Side-chain changes in a minibinder designed against a Tlde1 domain-containing protein

The target was a Tlde1 domain-containing protein from Pseudomonadota, modelled with this sequence: MWIYSQALGTIYRQSVVGDKPTAMEAGYAGGGAGLNNPDMQCLEDTGPIPRGDYVIGAPVVGPTDYALPLIPKPGTDVCNPPRKNFYIHGDYKRTEPPRRTGAASHGCIVMSRATRQNIWESGDTDLRVVDYSV

The starting design was a minibinder of 66 residues: QLDLDNFSDEQEFEIALILNKARHFIRLFIKEAGNKAGLTPAQQQALLEELMEIAELRVREYFALQ

Computed backbone of the complex, before any changes:
Amino acid sequence: MWIYSQALGTIYRQSVVGDKPTAMEAGYAGGGAGLNNPDMQCLEDTGPIPRGDYVIGAPVVGPTDYALPLIPKPGTDVCNPPRKNFYIHGDYKRTEPPRRTGAASHGCIVMSRATRQNIWESGDTDLRVVDYSV
Amino acid sequence: QLDLDNFSDEQEFEIALILNKARHFIRLFIKEAGNKAGLTPAQQQALLEELMEIAELRVREYFALQ
Repeated sequence: MWIYSQALGTIYRQSVVGDKPTAMEAGYAGGGAGLNNPDMQCLEDTGPIPRGDYVIGAPVVGPTDYALPLIPKPGTDVCNPPRKNFYIHGDYKRTEPPRRTGAASHGCIVMSRATRQNIWESGDTDLRVVDYSV
Repeated sequence: QLDLDNFSDEQEFEIALILNKARHFIRLFIKEAGNKAGLTPAQQQALLEELMEIAELRVREYFALQ
């Protein structure tokens, strides 16, 4: 299972049930006041991808190359109106200062190309989004 | 002066984890204290961003001195 913490902006790997998840990369989701903010998950285009369970789909060319679509499992669509079209995708720019700005996310999870490849190549398509800690 | 932009990938990962965690707890503190003090959500967000600029500098300085 892969686990994403909204507040920590971090993707974790849990290969064996009962093992402590391992932090793999610190990225982000959401922008502005919504950046890594669990309290704003239902705010369209601003808050992070909502908490719940998702299926990780095969890589496509979407918001970036090697974007992993995230398909919500039943019971994950808790927002009204529902929020849709989430991916794990890349950051758009490398010319910015080294600080992460949140500029590339309207709610999608932003992770490096290496992390996105590792996720898909693992063969584990289960993602759980949580508010803080795993 | 210190070079704050010359860290390994492993150091940048550790810095990012610390700053993401700091951002979370500072946001919660500002929400609680700011609501008591009558700060608007916009004022709370501006304060959070100011504090995170300071935190990033101090964390990067710490790693550069190790």

The site combined strand residues of the target (Thr10 and Ala23 to Ala26) with loops bearing Ala7, Leu8, Gly27, Ala33 to Asp39, Arg99 and Tyr132. The binder met this surface mainly through its first helix, from Phe13 to Lys31, while its second helix contributed Gln45 and Glu56. All structures and outcomes were computed rather than measured, each effect coming from a comparison of predicted interfaces. Every step made one or more swaps in the best binder so far, called the current lead.

The predicted effect of the first swap, E56M, on binding was neutral. Glu56, on the binder's second helix, had formed a salt bridge with target Arg99, and methionine packed against the same arginine instead. The charge pair therefore seemed replaceable, and the starting design remained the current lead.

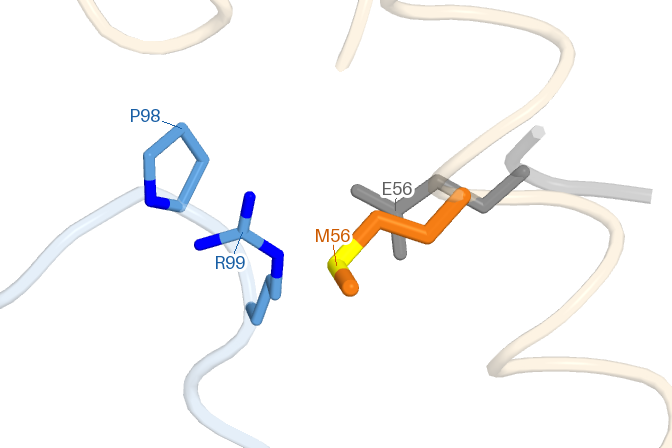
The E56M swap beside target Pro98 and Arg99, with the old side chain in gray, the new one in orange and target residues in blue. The close-ups each come from a single predicted structure, whose polar contacts are dashed; the text follows the consensus of the predictions, so the two can differ.

For the F25D variant, the interface was predicted to bind better. Phe25, on the binder's first helix, had rested against target Tyr132, whereas aspartate made no lasting contact with the target. Giving up aromatic packing would ordinarily be a cost, so the contacts did not explain the gain. The swap was carried forward.

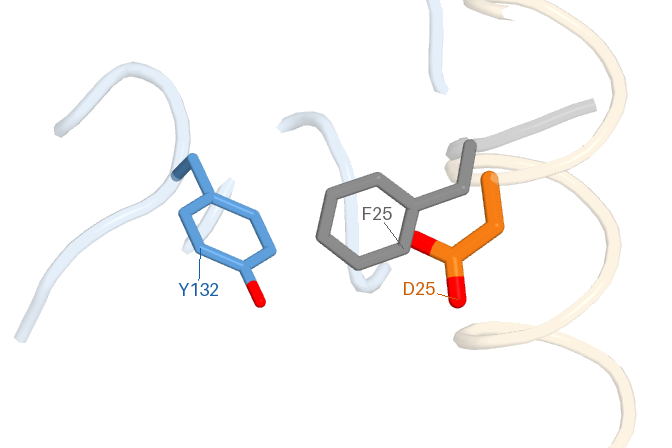
The F25D swap beside target Tyr132.

As a variant of the current lead, H24I+A64S was a weaker predicted binder and was set aside. His24 of the first helix had lain against target Ala7 and Tyr132. Isoleucine kept the alanine but exchanged the tyrosine for target Leu8, and the salt bridge from binder Lys31 to target Asp39 also disappeared. Position 64, on the second helix, had no stable target contact in either form. A flat ring may have suited the tyrosine better than a branched chain, although neither swap was tested alone.

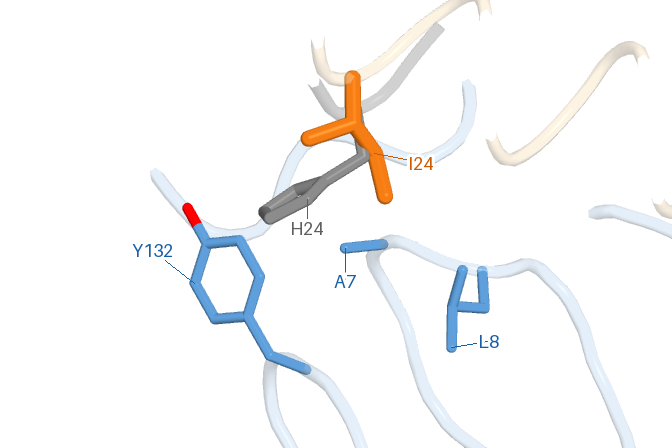
The H24I swap with target Ala7, Leu8 and Tyr132.

Against the target, the E56Q variant was expected to perform on par with the current lead. In that lead, binder Glu56 only grazed target Arg100, and the uncharged glutamine found no regular partner. As with methionine, removing the charge appeared to cost little, and the lead was unchanged.

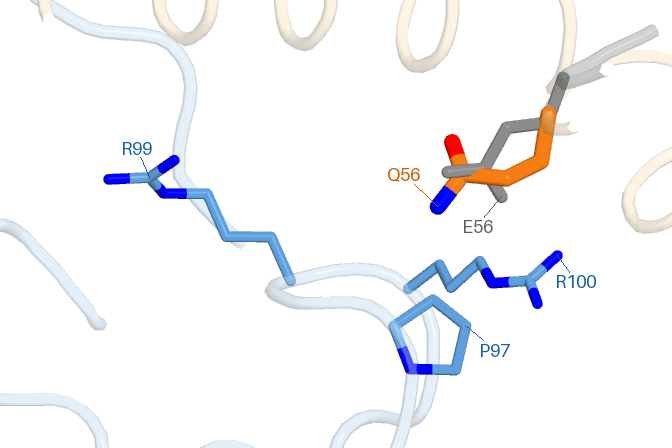
The E56Q swap near target Pro97, Arg99 and Arg100.

The computed effect of K21Q+L28V on binding was strongly favorable, and this pair of first-helix swaps entered the current lead. Binder Lys21 had packed against target Leu8; glutamine preserved that contact and added a hydrogen bond to target Tyr132. Neither leucine nor valine at position 28 engaged the target. A neutral amide able to lie beside a leucine while bonding to a tyrosine offered the likeliest explanation, but a contribution from L28V could not be excluded.

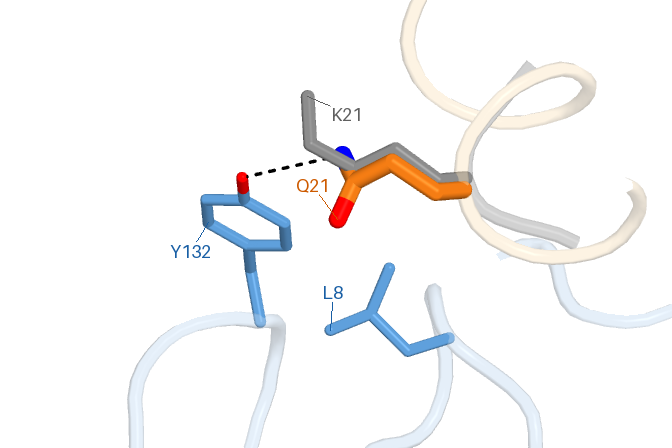
The K21Q swap with target Leu8 and Tyr132.

With P41R, the modelled interface bound no differently, and the swap was not kept. Position 41, on the binder's second helix, lay away from the target, so the added positive charge presumably had nothing there to act on.

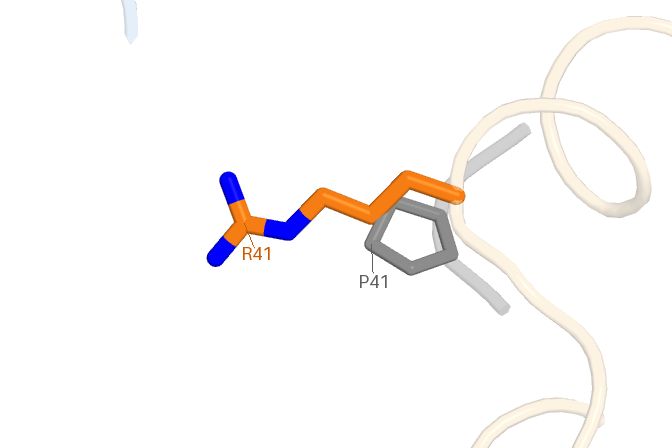
The P41R swap, with no target residue near enough to be drawn.

The F13D variant was predicted to be as effective a binder as the current lead, which stayed in place. Phe13 of the first helix had covered the target strand at Ala23, Met24 and Glu25, and aspartate held none of these contacts. The ring thus seemed to add less than its packing suggested, for reasons the contacts did not reveal.

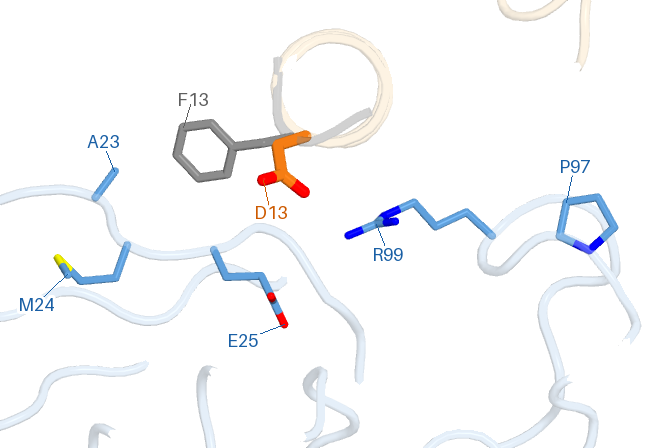
The F13D swap with target Ala23, Met24, Glu25, Pro97 and Arg99.

In the next step, D5H+R27K performed worse than the current lead in the predictions and was dropped. Binder Arg27, on the first helix, had hydrogen-bonded to the backbone of target Leu35 and Asn36 and leaned on Asn37. Lysine retained only the bond to Asn36, plausibly because its single amino group could not span the loop as a guanidinium group did. Histidine also removed a salt bridge between Asp5, in a binder loop, and target Arg99, while binder Gln21 lost its hold on target Leu8 and Tyr132. The decline could not be assigned to one swap.

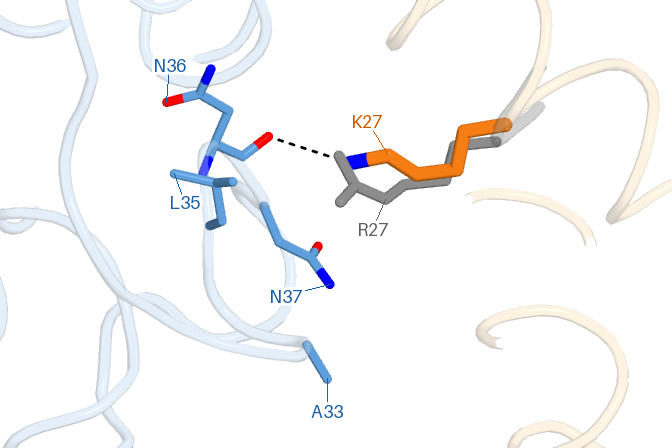
The R27K swap with target Ala33, Leu35, Asn36 and Asn37.

The predicted effect of N20I+E56Q on binding was severely detrimental, and the variant was discarded. In the current lead, Asn20 of the first helix hydrogen-bonded to the backbone of target Leu8 and Gly27 and packed against that leucine, while binder Glu56 paired with target Arg99. The variant could not be placed reliably on the target, so its contacts were unknown. Because E56Q alone had been neutral in an earlier lead, suspicion fell on isoleucine, whose side chain cannot form hydrogen bonds.

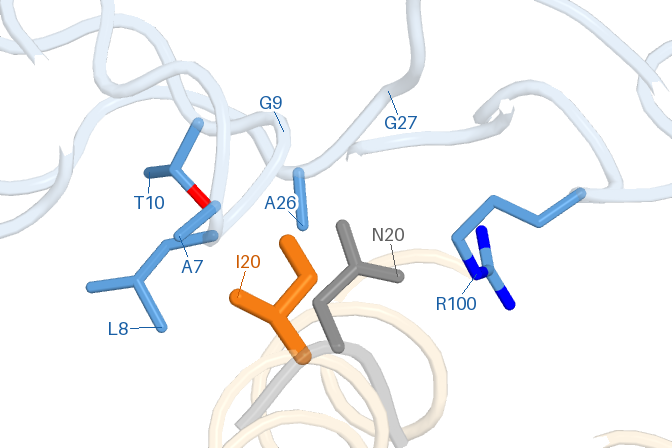
The N20I swap, laid onto the earlier design's pose, among target residues including Leu8, Thr10, Ala26 and Gly27.

For A16G+K31R, the interface was computed to bind better, and both first-helix swaps were carried forward. Glycine, like the alanine before it, only brushed target Ala26 and Arg100, and arginine maintained the salt bridge that lysine had made with target Asp39. Nearby, binder Leu17 gained packing against target Ala23. Losing a methyl group may have let the helix settle differently, or guanidinium may have paired better with the carboxylate; this step did not separate the two.

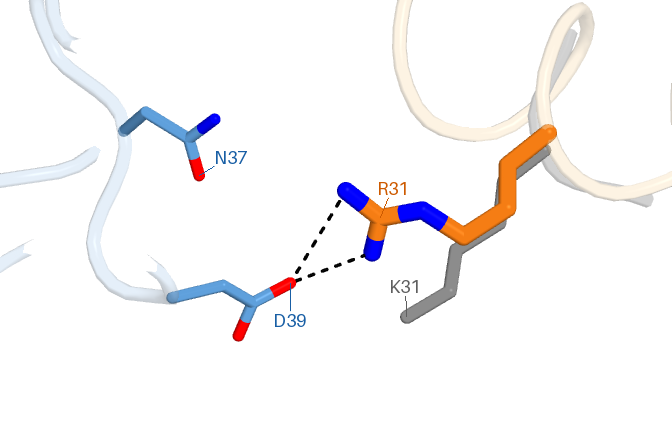
The K31R swap with target Asn37 and Asp39.

As a variant of this new lead, R23Y+R31K was an equally effective predicted binder and was not adopted. Arg23 of the first helix had packed against target Leu35. Tyrosine kept that contact, bonded to the leucine's backbone and reached target Asn36 and Arg100, while binder Lys31 still paired with target Asp39. Binder Glu12 gained a salt bridge to target Arg99, and binder Arg60 no longer sat close to the like charge of target Arg100, but binder Gln21 lost its packing against target Leu8. Gains and losses may have cancelled.

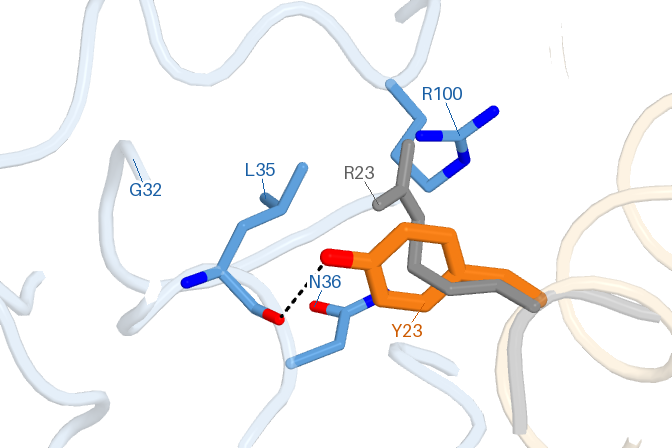
The R23Y swap with target Gly32, Leu35, Asn36 and Arg100.

Against the target, I15S+R27L was predicted to perform far worse than the current lead and was rejected. Serine removed only a glancing contact between Ile15 of the first helix and target Arg100. Leucine at position 27, having no side-chain donor, gave up all of the arginine's contacts with target Leu35, Asn36 and Asn37. This was probably the greater loss, and a new bond from binder Arg23 to the backbone of target Leu35 did not make up for it.

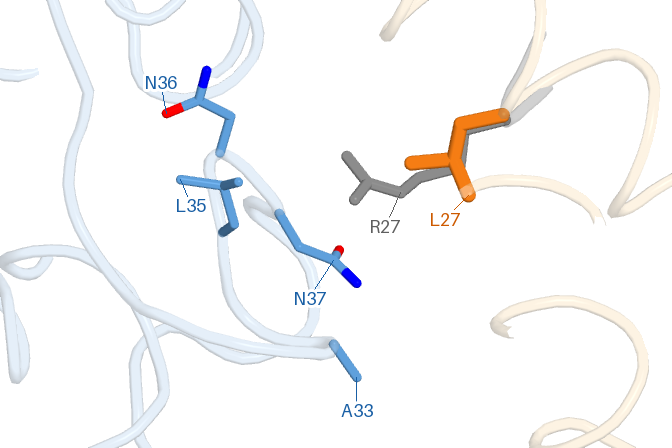
The R27L swap with target Ala33, Leu35, Asn36 and Asn37.

The modelled effect of E12R+N20Q on binding was strongly detrimental, leaving the lead unchanged. Binder Glu12 had rested on target Pro97 and binder Asn20 had bonded to the backbone of target Leu8 and Gly27, but no trustworthy arrangement emerged for the variant. Glutamine carries the same amide as asparagine on a longer arm, so the result suggested that reach mattered as well as chemistry. The charge reversal at position 12, near a target loop bearing Arg99 and Arg100, could also have contributed.

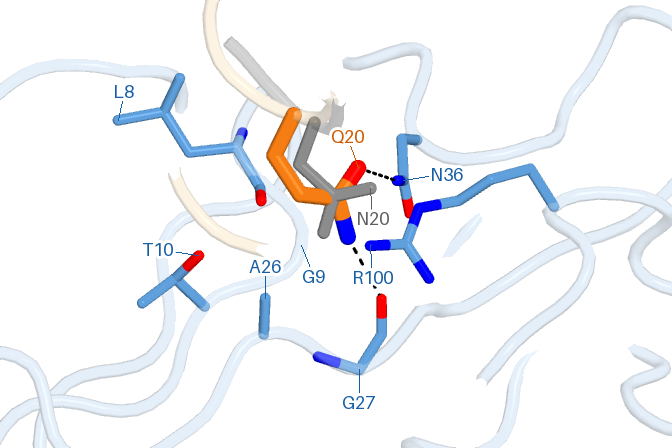
The N20Q swap among target residues including Leu8, Gly9, Ala26 and Gly27.

For L19M+R27K, the interface was expected to bind worse, and neither swap was kept. Methionine at position 19 of the first helix skimmed target Arg100 just as leucine had. Binder Lys27 again held the backbone of target Asn36 but released Leu35 and Asn37. Binder Gln21 also slipped off target Leu8, although binder Glu56 gained a salt bridge to target Arg100. That R27K fared poorly with different companion swaps suggested that positive charge alone was insufficient there.

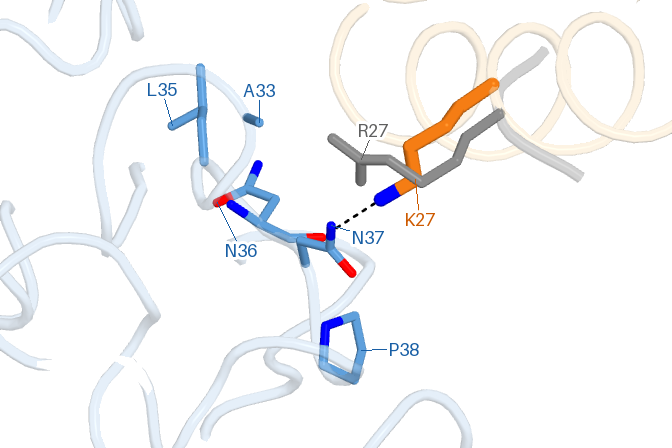
The R27K swap with target Ala33 and Leu35 to Pro38.

The F13N+G16Q variant was computed to bind as effectively as the current lead, which was retained. Asparagine lost the phenylalanine's contacts with target Ala23 and Met24, stayed against Glu25 and hydrogen-bonded to the backbone of Ala26. Glutamine, despite its size, touched target Ala26 and Arg100 as lightly as glycine had. Binder Leu17 moved from target Ala23 to Thr10, binder Glu56 paired with target Arg99, and binder Arg60 was no longer close to target Arg100. This end of the first helix appeared to accept quite different side chains.

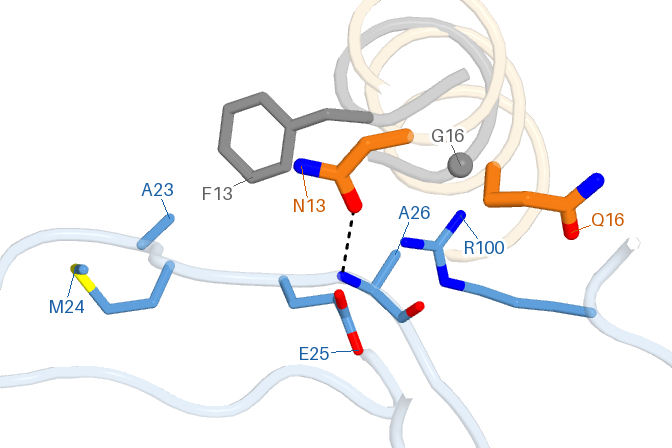
The F13N+G16Q swaps with target Ala23 to Ala26 and Arg100.

Against the target, Q21D+R23W was modelled to perform worse than the current lead and was set aside. Aspartate, shorter than glutamine and charged, lost the hydrogen bond to target Tyr132 and scarcely reached Leu8. Tryptophan kept the packing against target Leu35, adding a bond to its backbone and a contact with target Arg100. Binder Arg27, however, traded its backbone bonds to target Leu35 and Asn36 for a bond to Asn37, perhaps displaced by the large ring. Either disruption could have outweighed the new contacts of binder Glu12 and Arg60 with target Arg99 and the eased repulsion at target Arg100.

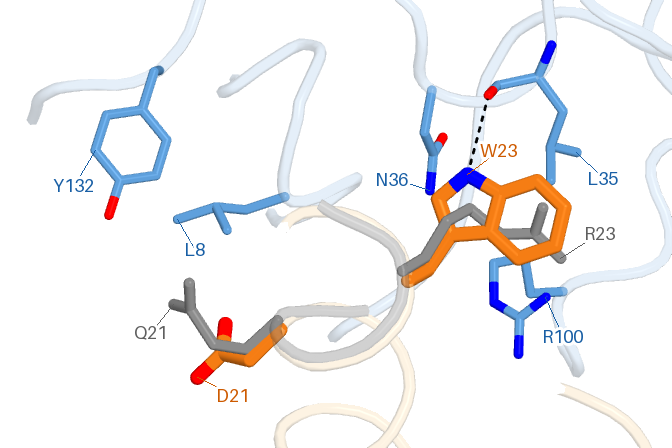
The Q21D+R23W swaps with target Leu8, Leu35, Asn36, Arg100 and Tyr132.

The predicted effect of L17P+R27G on binding was highly detrimental, and the pair was discarded. Glycine left no side chain at position 27 to hold target Leu35, Asn36 and Asn37. Proline lay against target Ala26 where leucine had met Ala23, and binder Phe13 lifted away from target Ala23 and Met24. Both proline and glycine tend to destabilize helices, so distortion of the first helix may have compounded the lost hydrogen bonds.

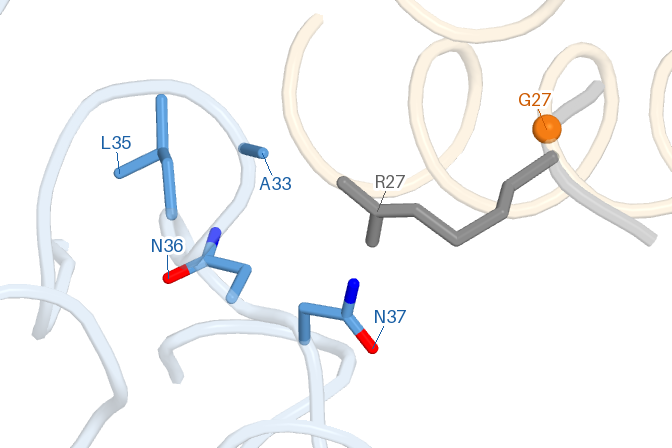
The R27G swap with target Ala33, Leu35, Asn36 and Asn37.

The best design overall carried A16G+K21Q+F25D+L28V+K31R, had a confidently modelled interface, and was predicted to bind far better than the start. Its sequence was: QLDLDNFSDEQEFEIGLILNQARHDIRVFIREAGNKAGLTPAQQQALLEELMEIAELRVREYFALQ

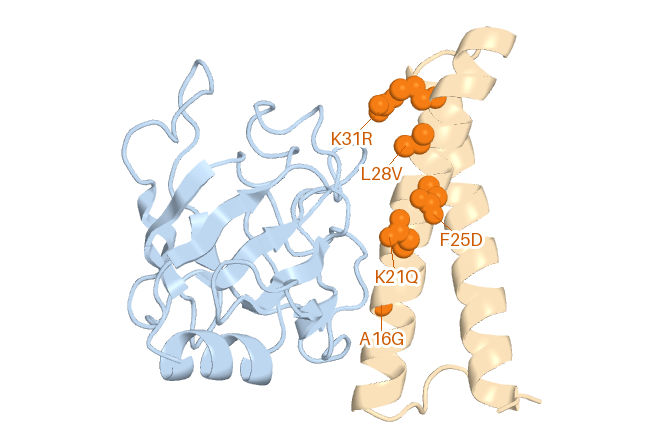
The whole final complex, with the target in pale blue, the binder in pale orange and side chains that differ from the start as orange spheres.

Taken together, the predictions favored a binder whose first helix offered well-placed hydrogen bonds to the target's loops. The interface appeared to rest on asparagine at position 20, bonding to the backbone of target Leu8 and Gly27, and arginine at position 27, bonding to that of target Leu35 and Asn36. Every variant that replaced either fared worse, although each carried another swap as well. Around these, the predictions favored glutamine at 21 and histidine at 24, facing target Ala7, Leu8 and Tyr132, a positive side chain at 31 opposite target Asp39, and aspartate over phenylalanine at 25. Binder Gly16 and Val28 arrived in favorable pairs without separate evidence of their worth, while positions 13, 41 and 56 tolerated the swaps tried singly there. The changes to avoid, by the same predictions, were a nonpolar or longer residue at 20, a shorter one at 27 even if positively charged, and probably aspartate at 21, proline within the first helix, or bulk that pulled binder Arg27 from the target backbone.